Biochemist: The target is a WXG100 family type VII secretion target from Streptosporangiaceae.

Target sequence: MAPVPNPRHEELQQAVTEARSHLDRLETALDPAYQQFTGQAIWVGRTAQGFARELTGHRARVKAVARDVLDTLEAELRGTPREVSPGEARNS

Starting minibinder sequence: SIEDWIEKYRRKFRQNARKPKDKIRRGEAFIALAGGSPEENPDAPAFLASMEDPDELNRVSDETLAALQEIIALLKDGIALLEAF

Here is the predicted structure of the unmutated complex.
Amino acid sequence: MAPVPNPRHEELQQAVTEARSHLDRLETALDPAYQQFTGQAIWVGRTAQGFARELTGHRARVKAVARDVLDTLEAELRGTPREVSPGEARNS
Amino acid sequence: SIEDWIEKYRRKFRQNARKPKDKIRRGEAFIALAGGSPEENPDAPAFLASMEDPDELNRVSDETLAALQEIIALLKDGIALLEAF
């Protein structure tokens, strides 16, 4: 009997890869710019300062949700066998 | 199960995406007003009417506008990540 790739494992791996790529992209692009903003009086005016504060907070929140998703997907991936019997491949 | 996890995630996503999307829309209206292209943003007239200090638009630097655009673009990318799952 020859086992076949488990579709759930492949799906989870693909989701982990995509999520990690997006998180790396966010960190690469945003963290240097954020560091630049913290040391300067670039945010002049009440409206601009409000946006800077709120958007930065939302950035942190979005990153935290993405990291939580990634952690959960990686845990599920570790618990999902790479190969299954042909009958088990459609256990979902 | 995966189905239960997906539903929990979608609920968390909806809660976390509403406010950033609203702030993005408002930030884009502010950028259009301060950057001189209000005709290109349908929310600009309402946003201008709601401002406590419209004279701030005359004091917004190019560096501030670029920083807002950059943060907004990255928030959009983060939201797209959450929506793709």

Structural biologist: Every structure and binding outcome we discuss is a computational prediction, not a measurement.

Biochemist: Binder F47 touches target F51, while binder E56 lies against target G45 and hydrogen-bonds to T47 and A48. Is the F47L/E56H mutant a weaker or stronger partner?

Structural biologist: Weaker, the predictions suggest. No reliable pose emerges. Histidine may be a poor stand-in for a carboxylate that accepts backbone hydrogen bonds, but either substitution could be responsible.

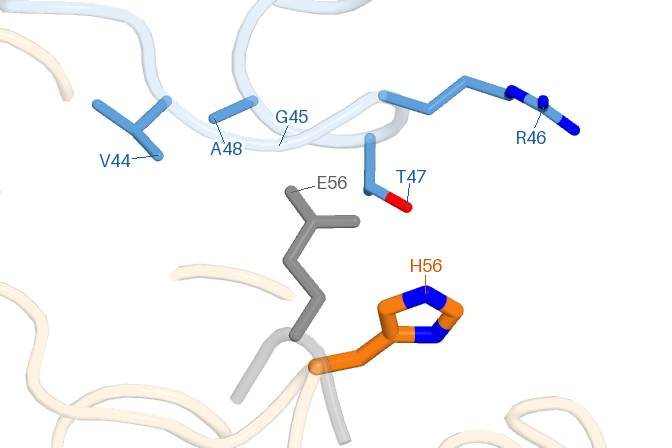
E56H on the earlier pose near target G45, T47 and A48, with the old side chain gray, the new one orange and target residues blue. Only one of the repeated predictions is pictured each time, with dashes for its possible hydrogen bonds; the description keeps to bonds found in a majority of the models.

Biochemist: Binder I2 meets target R8, binder L74 target A29 and L30, and binder L75 target L55 and R59. Does I2V/L74E/L75K improve, impair or maintain binding?

Structural biologist: It likely impairs predicted binding. The binder cannot be placed with confidence, perhaps because two hydrophobic contact residues become charged.

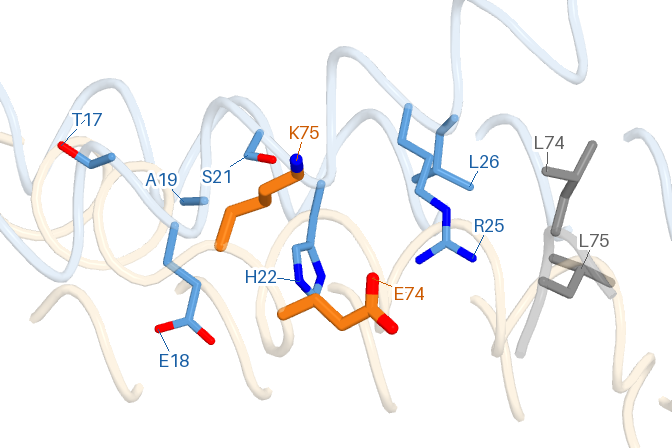
L74E and L75K on the earlier pose, with target E18, H22, R25 and L26.

Biochemist: E56K/L74Y/L82V revisits two of those positions and shortens binder L82, which touches target A66. How is the favourability of binding affected?

Structural biologist: It is predicted to fall, and the pose is uncertain. Lysine cannot accept the hydrogen bonds glutamate did, though the other substitutions may also matter.

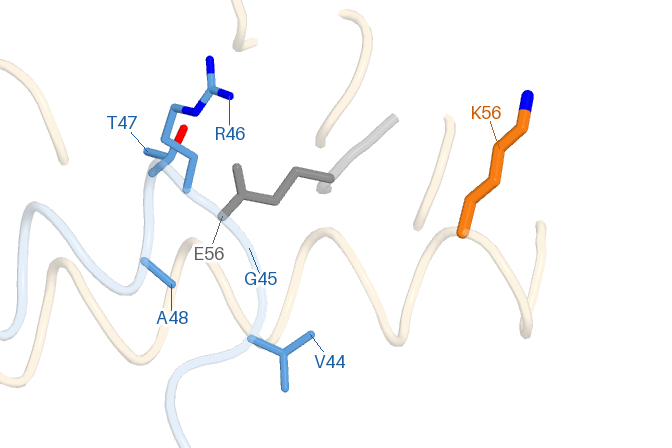
E56K on the earlier pose, beside target residues V44 to A48.

Biochemist: Binder F30 rests against target T47, A48 and F51. Is F30Y an improvement?

Structural biologist: No, a predicted regression. Without a dependable pose, I can only infer that the added hydroxyl is awkward to bury here.

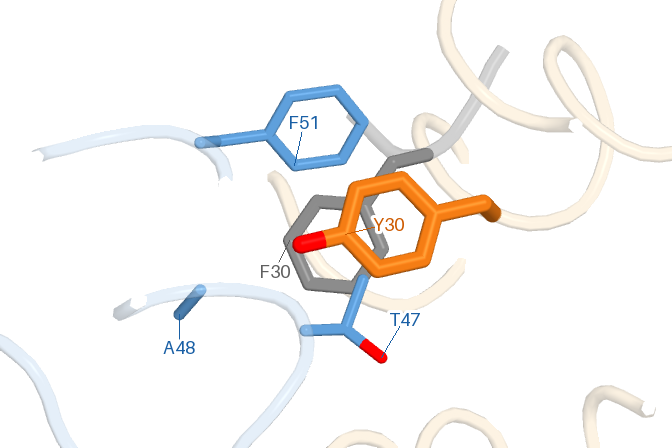
F30Y on the earlier pose, with target T47, A48 and F51.

Biochemist: I2A/F30E/A84E alters that same site, the contact with target R8, and binder A84, which has no steady partner. Weaker or stronger?

Structural biologist: Weaker in the predictions, again without a trustworthy pose. Putting a charge in place of an aromatic contact is one plausible cause.

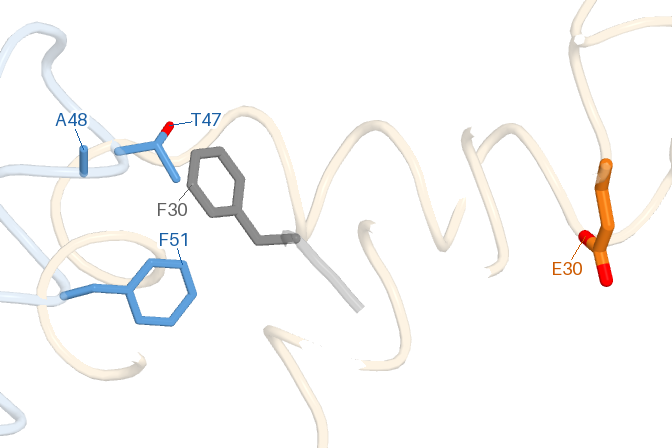
F30E on the earlier pose, with target T47, A48 and F51.

Biochemist: Binder P20, in helix 1, touches target H58, and binder A67, in helix 4, touches target F37 and W43. What is your estimate for P20I/A67F?

Structural biologist: Predicted binding improves greatly, making this the running best. I20 reaches target L30 as well as H58, and F67 nestles among target Q36, F37, Q40, I42 and W43. The pose shifts: binder Y9 gains a hydrogen bond to target D68 and binder F13 meets target L26, while binder K12 loses its salt bridge to D68. Removing proline probably steadies the helix, and the ring may fill space that alanine leaves empty, but I cannot divide the credit.

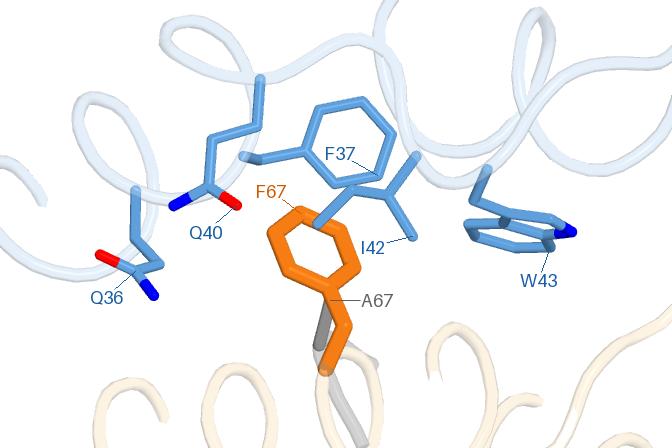
A67F, with the old binder laid onto the new pose, among target Q36, F37, Q40, I42 and W43.

Biochemist: Binder F30 now touches target W43 and T47, binder E63 target I42, and binder L68 target W43. What does F30Y/E63S/L68S do to the favourability of binding?

Structural biologist: It drops sharply in the predictions. Y30 trades target W43 for F51, S63 loses steady contact, and S68 still meets W43. I suspect that tryptophan loses hydrophobic cover, with one ring gone and a leucine reduced to a small polar residue.

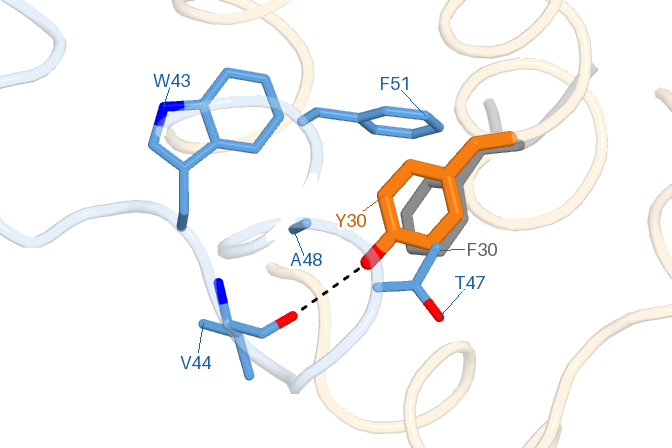
F30Y with target W43, T47 and F51.

Biochemist: E63G/F67I changes the glutamate beside target I42 and the ring contacting target Q36, F37, Q40, I42 and W43. Is that an improvement?

Structural biologist: No, computed binding regresses. G63 has no lasting contact, and I67 keeps only target I42. Isoleucine probably cannot span the patch as phenylalanine does, and glycine may also loosen the helix.

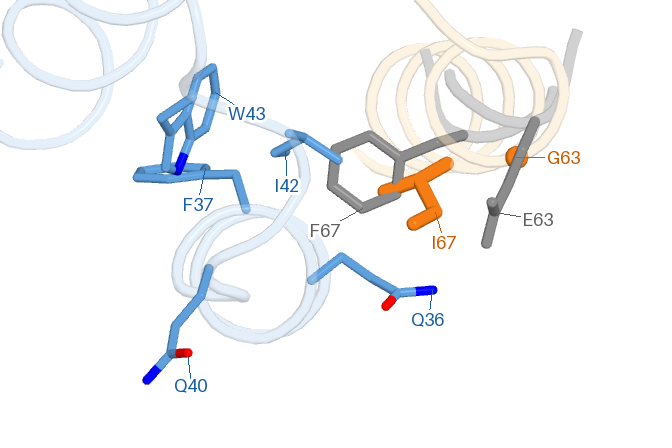
F67I and E63G with target Q36, F37, I42 and W43.

Biochemist: Binder Y9 hydrogen-bonds to target D68 and touches V69. Binder K19 lies against target H58, near the like charge of R61. Is Y9H/K19M a weaker or stronger partner?

Structural biologist: Apparently neither, as modelled, so the running best stands. H9 keeps the hydrogen bond and touches target V65 and V69, while M19 stays on H58. Any relief of repulsion may be offset by binder W5 losing target L73 and E76.

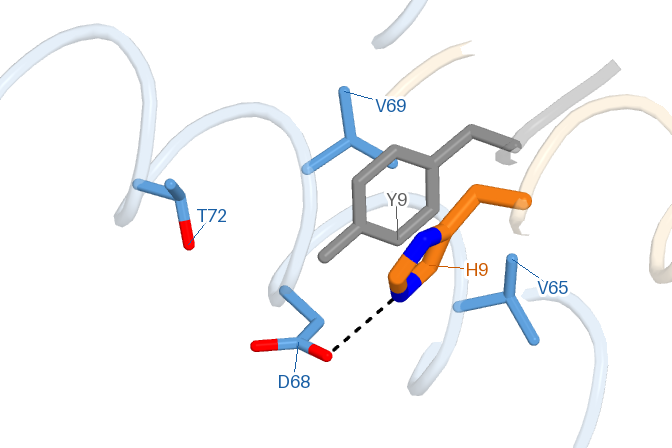
Y9H with target V65, D68, V69 and T72.

Biochemist: Binder I20 contacts target L30 and H58, and binder M51, in a loop, grazes target T47. Does I20L/M51Y improve, impair or maintain binding?

Structural biologist: It is expected to impair binding severely. L20 retains both partners and Y51 hydrogen-bonds to target T47. However, binder E52 loses its salt bridge to target R46, and binder E56 its bond to the T47 backbone. Tyrosine may disrupt this polar network, though leucine could contribute.

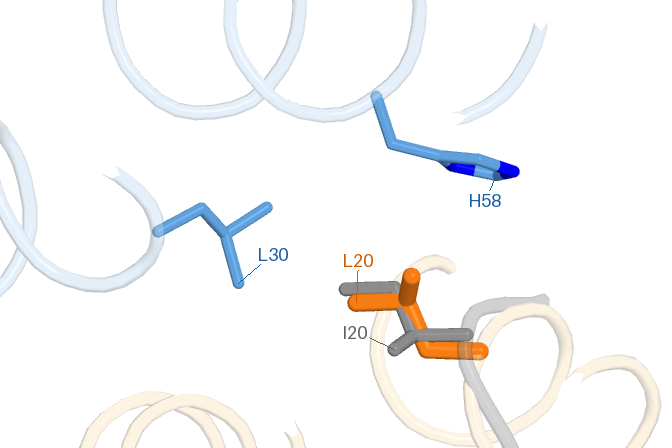
I20L with target L30 and H58.

Biochemist: Binder K23 lies on target F51 and forms a salt bridge with E54. How does K23Y affect the favourability of binding?

Structural biologist: It goes up in the predictions, and this becomes the running best. Y23 hydrogen-bonds to the backbone of target F51 and contacts F51, E54, L55 and H58. Binder R26 and F47 also settle against F51. Broad ring packing with an anchored hydroxyl seems to outweigh the salt bridge.

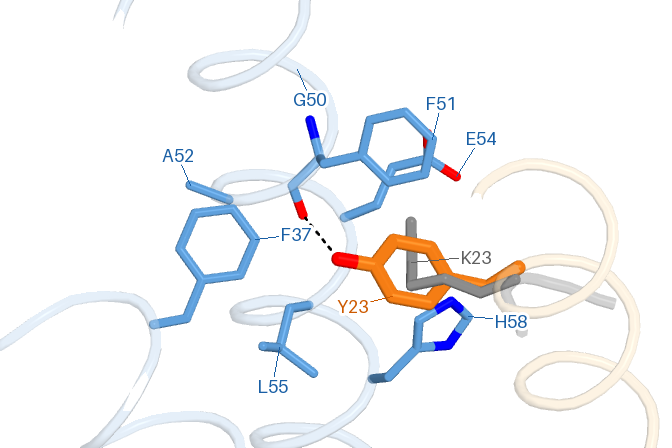
K23Y with target F51, E54, L55 and H58.

Biochemist: Binder R26 touches target F51 and pairs with the charge of E54. Is R26M an improvement?

Structural biologist: No, predicted binding is neither better nor worse, so arginine stays. M26 keeps the F51 contact, suggesting that the salt bridge adds little.

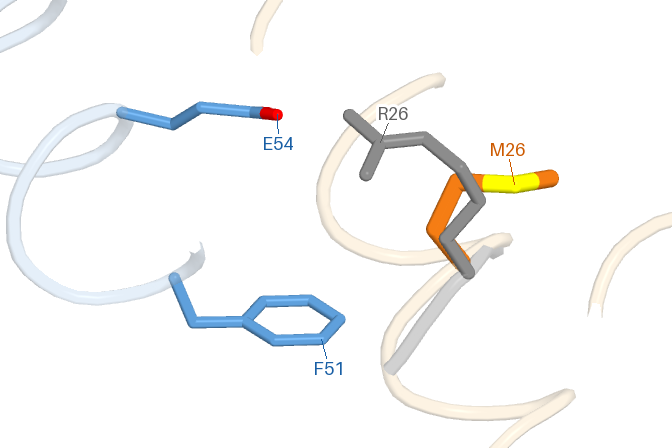
R26M with target F51 and E54.

Biochemist: Binder I71 sits against target Q36 and F37. Is the I71V mutant weaker or stronger?

Structural biologist: Neither, by prediction, and isoleucine stays. Valine reaches both residues, so the extra carbon looks dispensable.

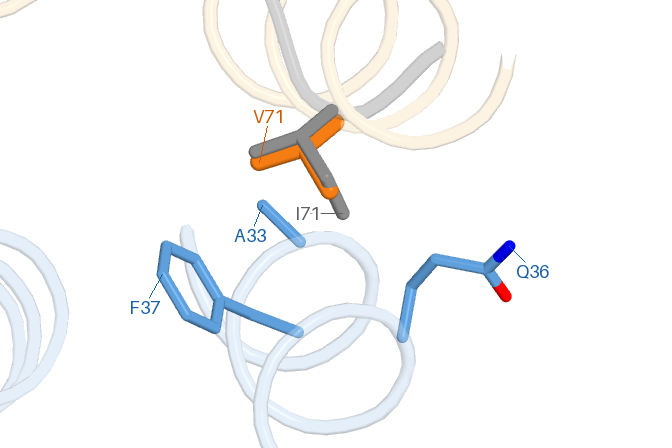
I71V with target A33, Q36 and F37.

Biochemist: Binder W5 contacts target V69 and L73, binder K19 is near target R61, and binder G78 hardly reaches target A29 and L30. What is your estimate for W5K/K19M/G78V?

Structural biologist: Computed binding improves, and all three enter the running best. V78 rests on target A29 and L30, and M19 on target H58 and R61. K5 only brushes target T72, but binder I2 and I6 pick up target E76 and L73, respectively. Valine may fill a gap and methionine ease repulsion, although K19M brings no gain when paired with Y9H. No single substitution can take the credit.

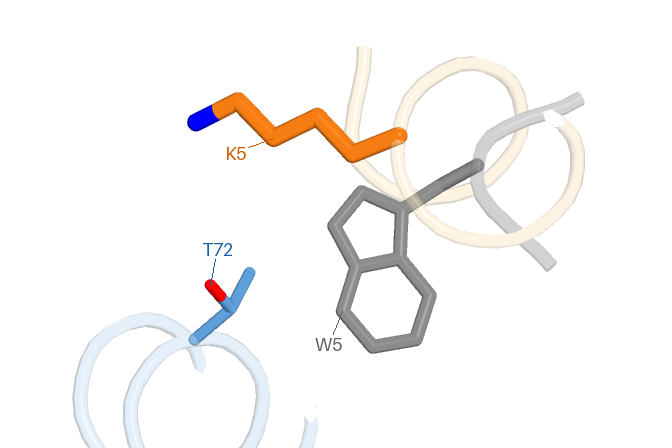
W5K near target T72, with the old binder laid onto the new pose.

Biochemist: Binder Y9 now touches target D68 and V69 and hydrogen-bonds to T72, while binder L68 touches target W43. What happens to favourability with Y9L/L68F?

Structural biologist: It is predicted to go down. L9 keeps target D68 and V69 but loses T72. F68 adds target F51, while binder F30 leaves W43. The lost hydrogen bond or crowding around the tryptophan could explain it.

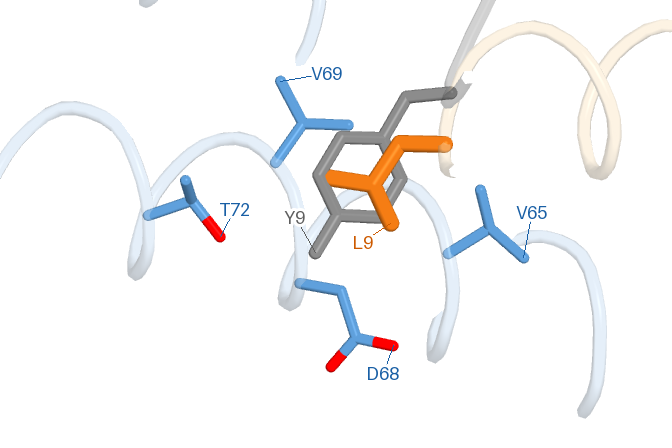
Y9L with target V65, D68, V69 and T72.

Biochemist: Binder N16 hydrogen-bonds to target R61 and touches V62, and binder L74 lies on target P32 and A33. Is N16S/L74K an improvement?

Structural biologist: No, modelled binding is about the same, and neither is kept. S16 preserves the bond to R61. K74 retains both contacts and hydrogen-bonds to target Q36, so its carbon chain may stand in for leucine.

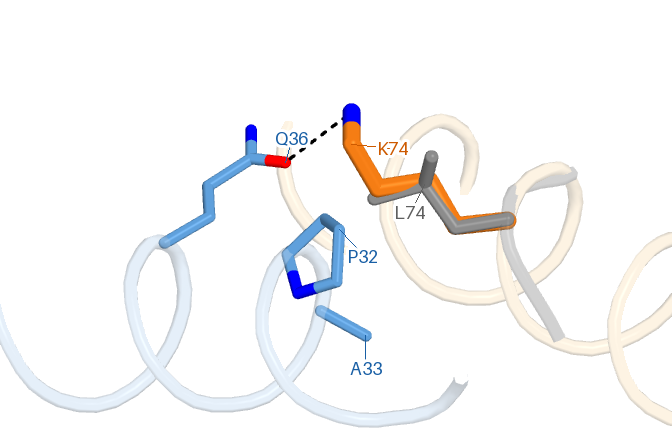
L74K with target P32, A33 and Q36.

Biochemist: Y9H/Y23I replaces the tyrosines bonded to target T72 and the F51 backbone. Is that a weaker or stronger partner?

Structural biologist: Weaker, it appears from the predictions. H9 hydrogen-bonds to target D68, while I23 touches only target F51 and E54, without the backbone bond. Since Y9H is tolerated alongside K19M, I suspect the loss of Y23, though this mutant does not isolate it.

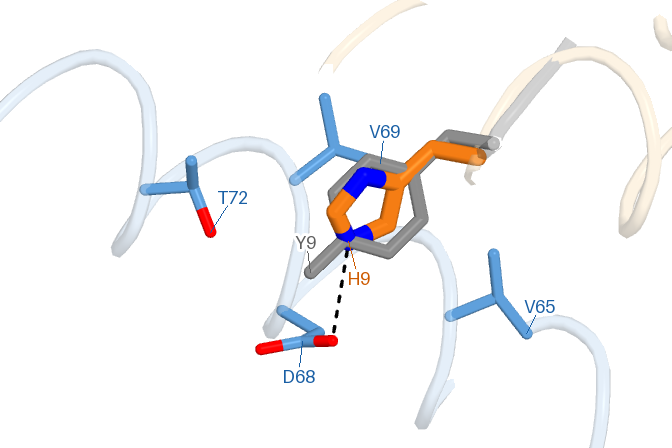
Y9H beside target V65, D68, V69 and T72.

Biochemist: The binder's terminal F85 rests on target H22, L23 and L26. Does F85Y improve, impair or maintain binding?

Structural biologist: It likely maintains predicted binding, and phenylalanine stays. Y85 keeps target H22 and L23 but loses L26, and its hydroxyl seems to add nothing useful.

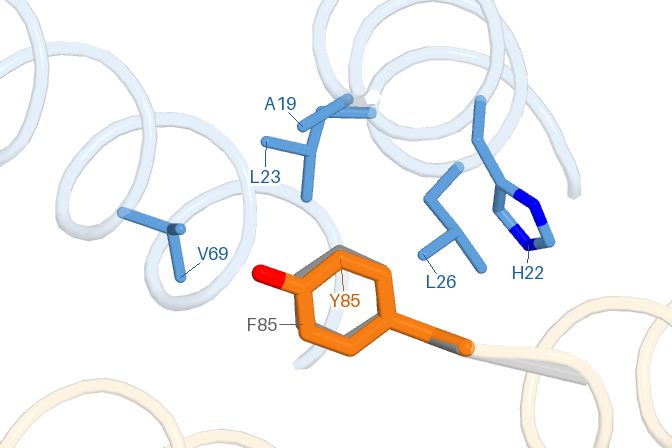
F85Y with target H22, L23 and L26.

Biochemist: Which design is best overall?

Structural biologist: The one carrying W5K, K19M, P20I, K23Y, A67F and G78V. It is predicted to bind far better than the start, with a confidently modelled interface.

Its sequence: SIEDKIEKYRRKFRQNARMIKDYIRRGEAFIALAGGSPEENPDAPAFLASMEDPDELNRVSDETLAFLQEIIALLKDVIALLEAF

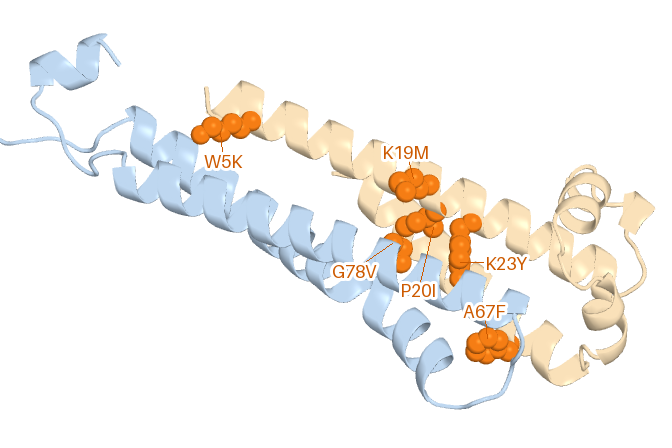
The final complex, with the target pale blue, the binder pale orange and side chains that differ from the start as orange spheres.

Biochemist: What does this target want from a binder?

Structural biologist: The predictions favor broad, largely hydrophobic packing from binder helices 1 and 4. Aromatic rings suit two central sites: tyrosine at 23 against target F51, L55 and H58, and phenylalanine at 67 against target F37, I42 and W43. Binder F30 and L68 give W43 further nonpolar cover, while binder F13 and F85 cover target L23 and L26. Hydrophobic M19, I20 and V78 in the binder are also favored, though each only as part of a combination.

The favored polar contacts come from a hydrogen-bonding ring at binder position 9, near target D68 and T72, and from acidic binder E52 and E56, facing target R46 and T47. Binder positions 16, 26, 71, 74 and 85 tolerate some variation.

The predictions argue directly against tyrosine at binder position 30. With less certainty, because those substitutions come in groups, they also discourage proline or leucine at 20, tyrosine at 51, serine or phenylalanine at 68, and giving up the acid at 56 or the rings at 23 and 67.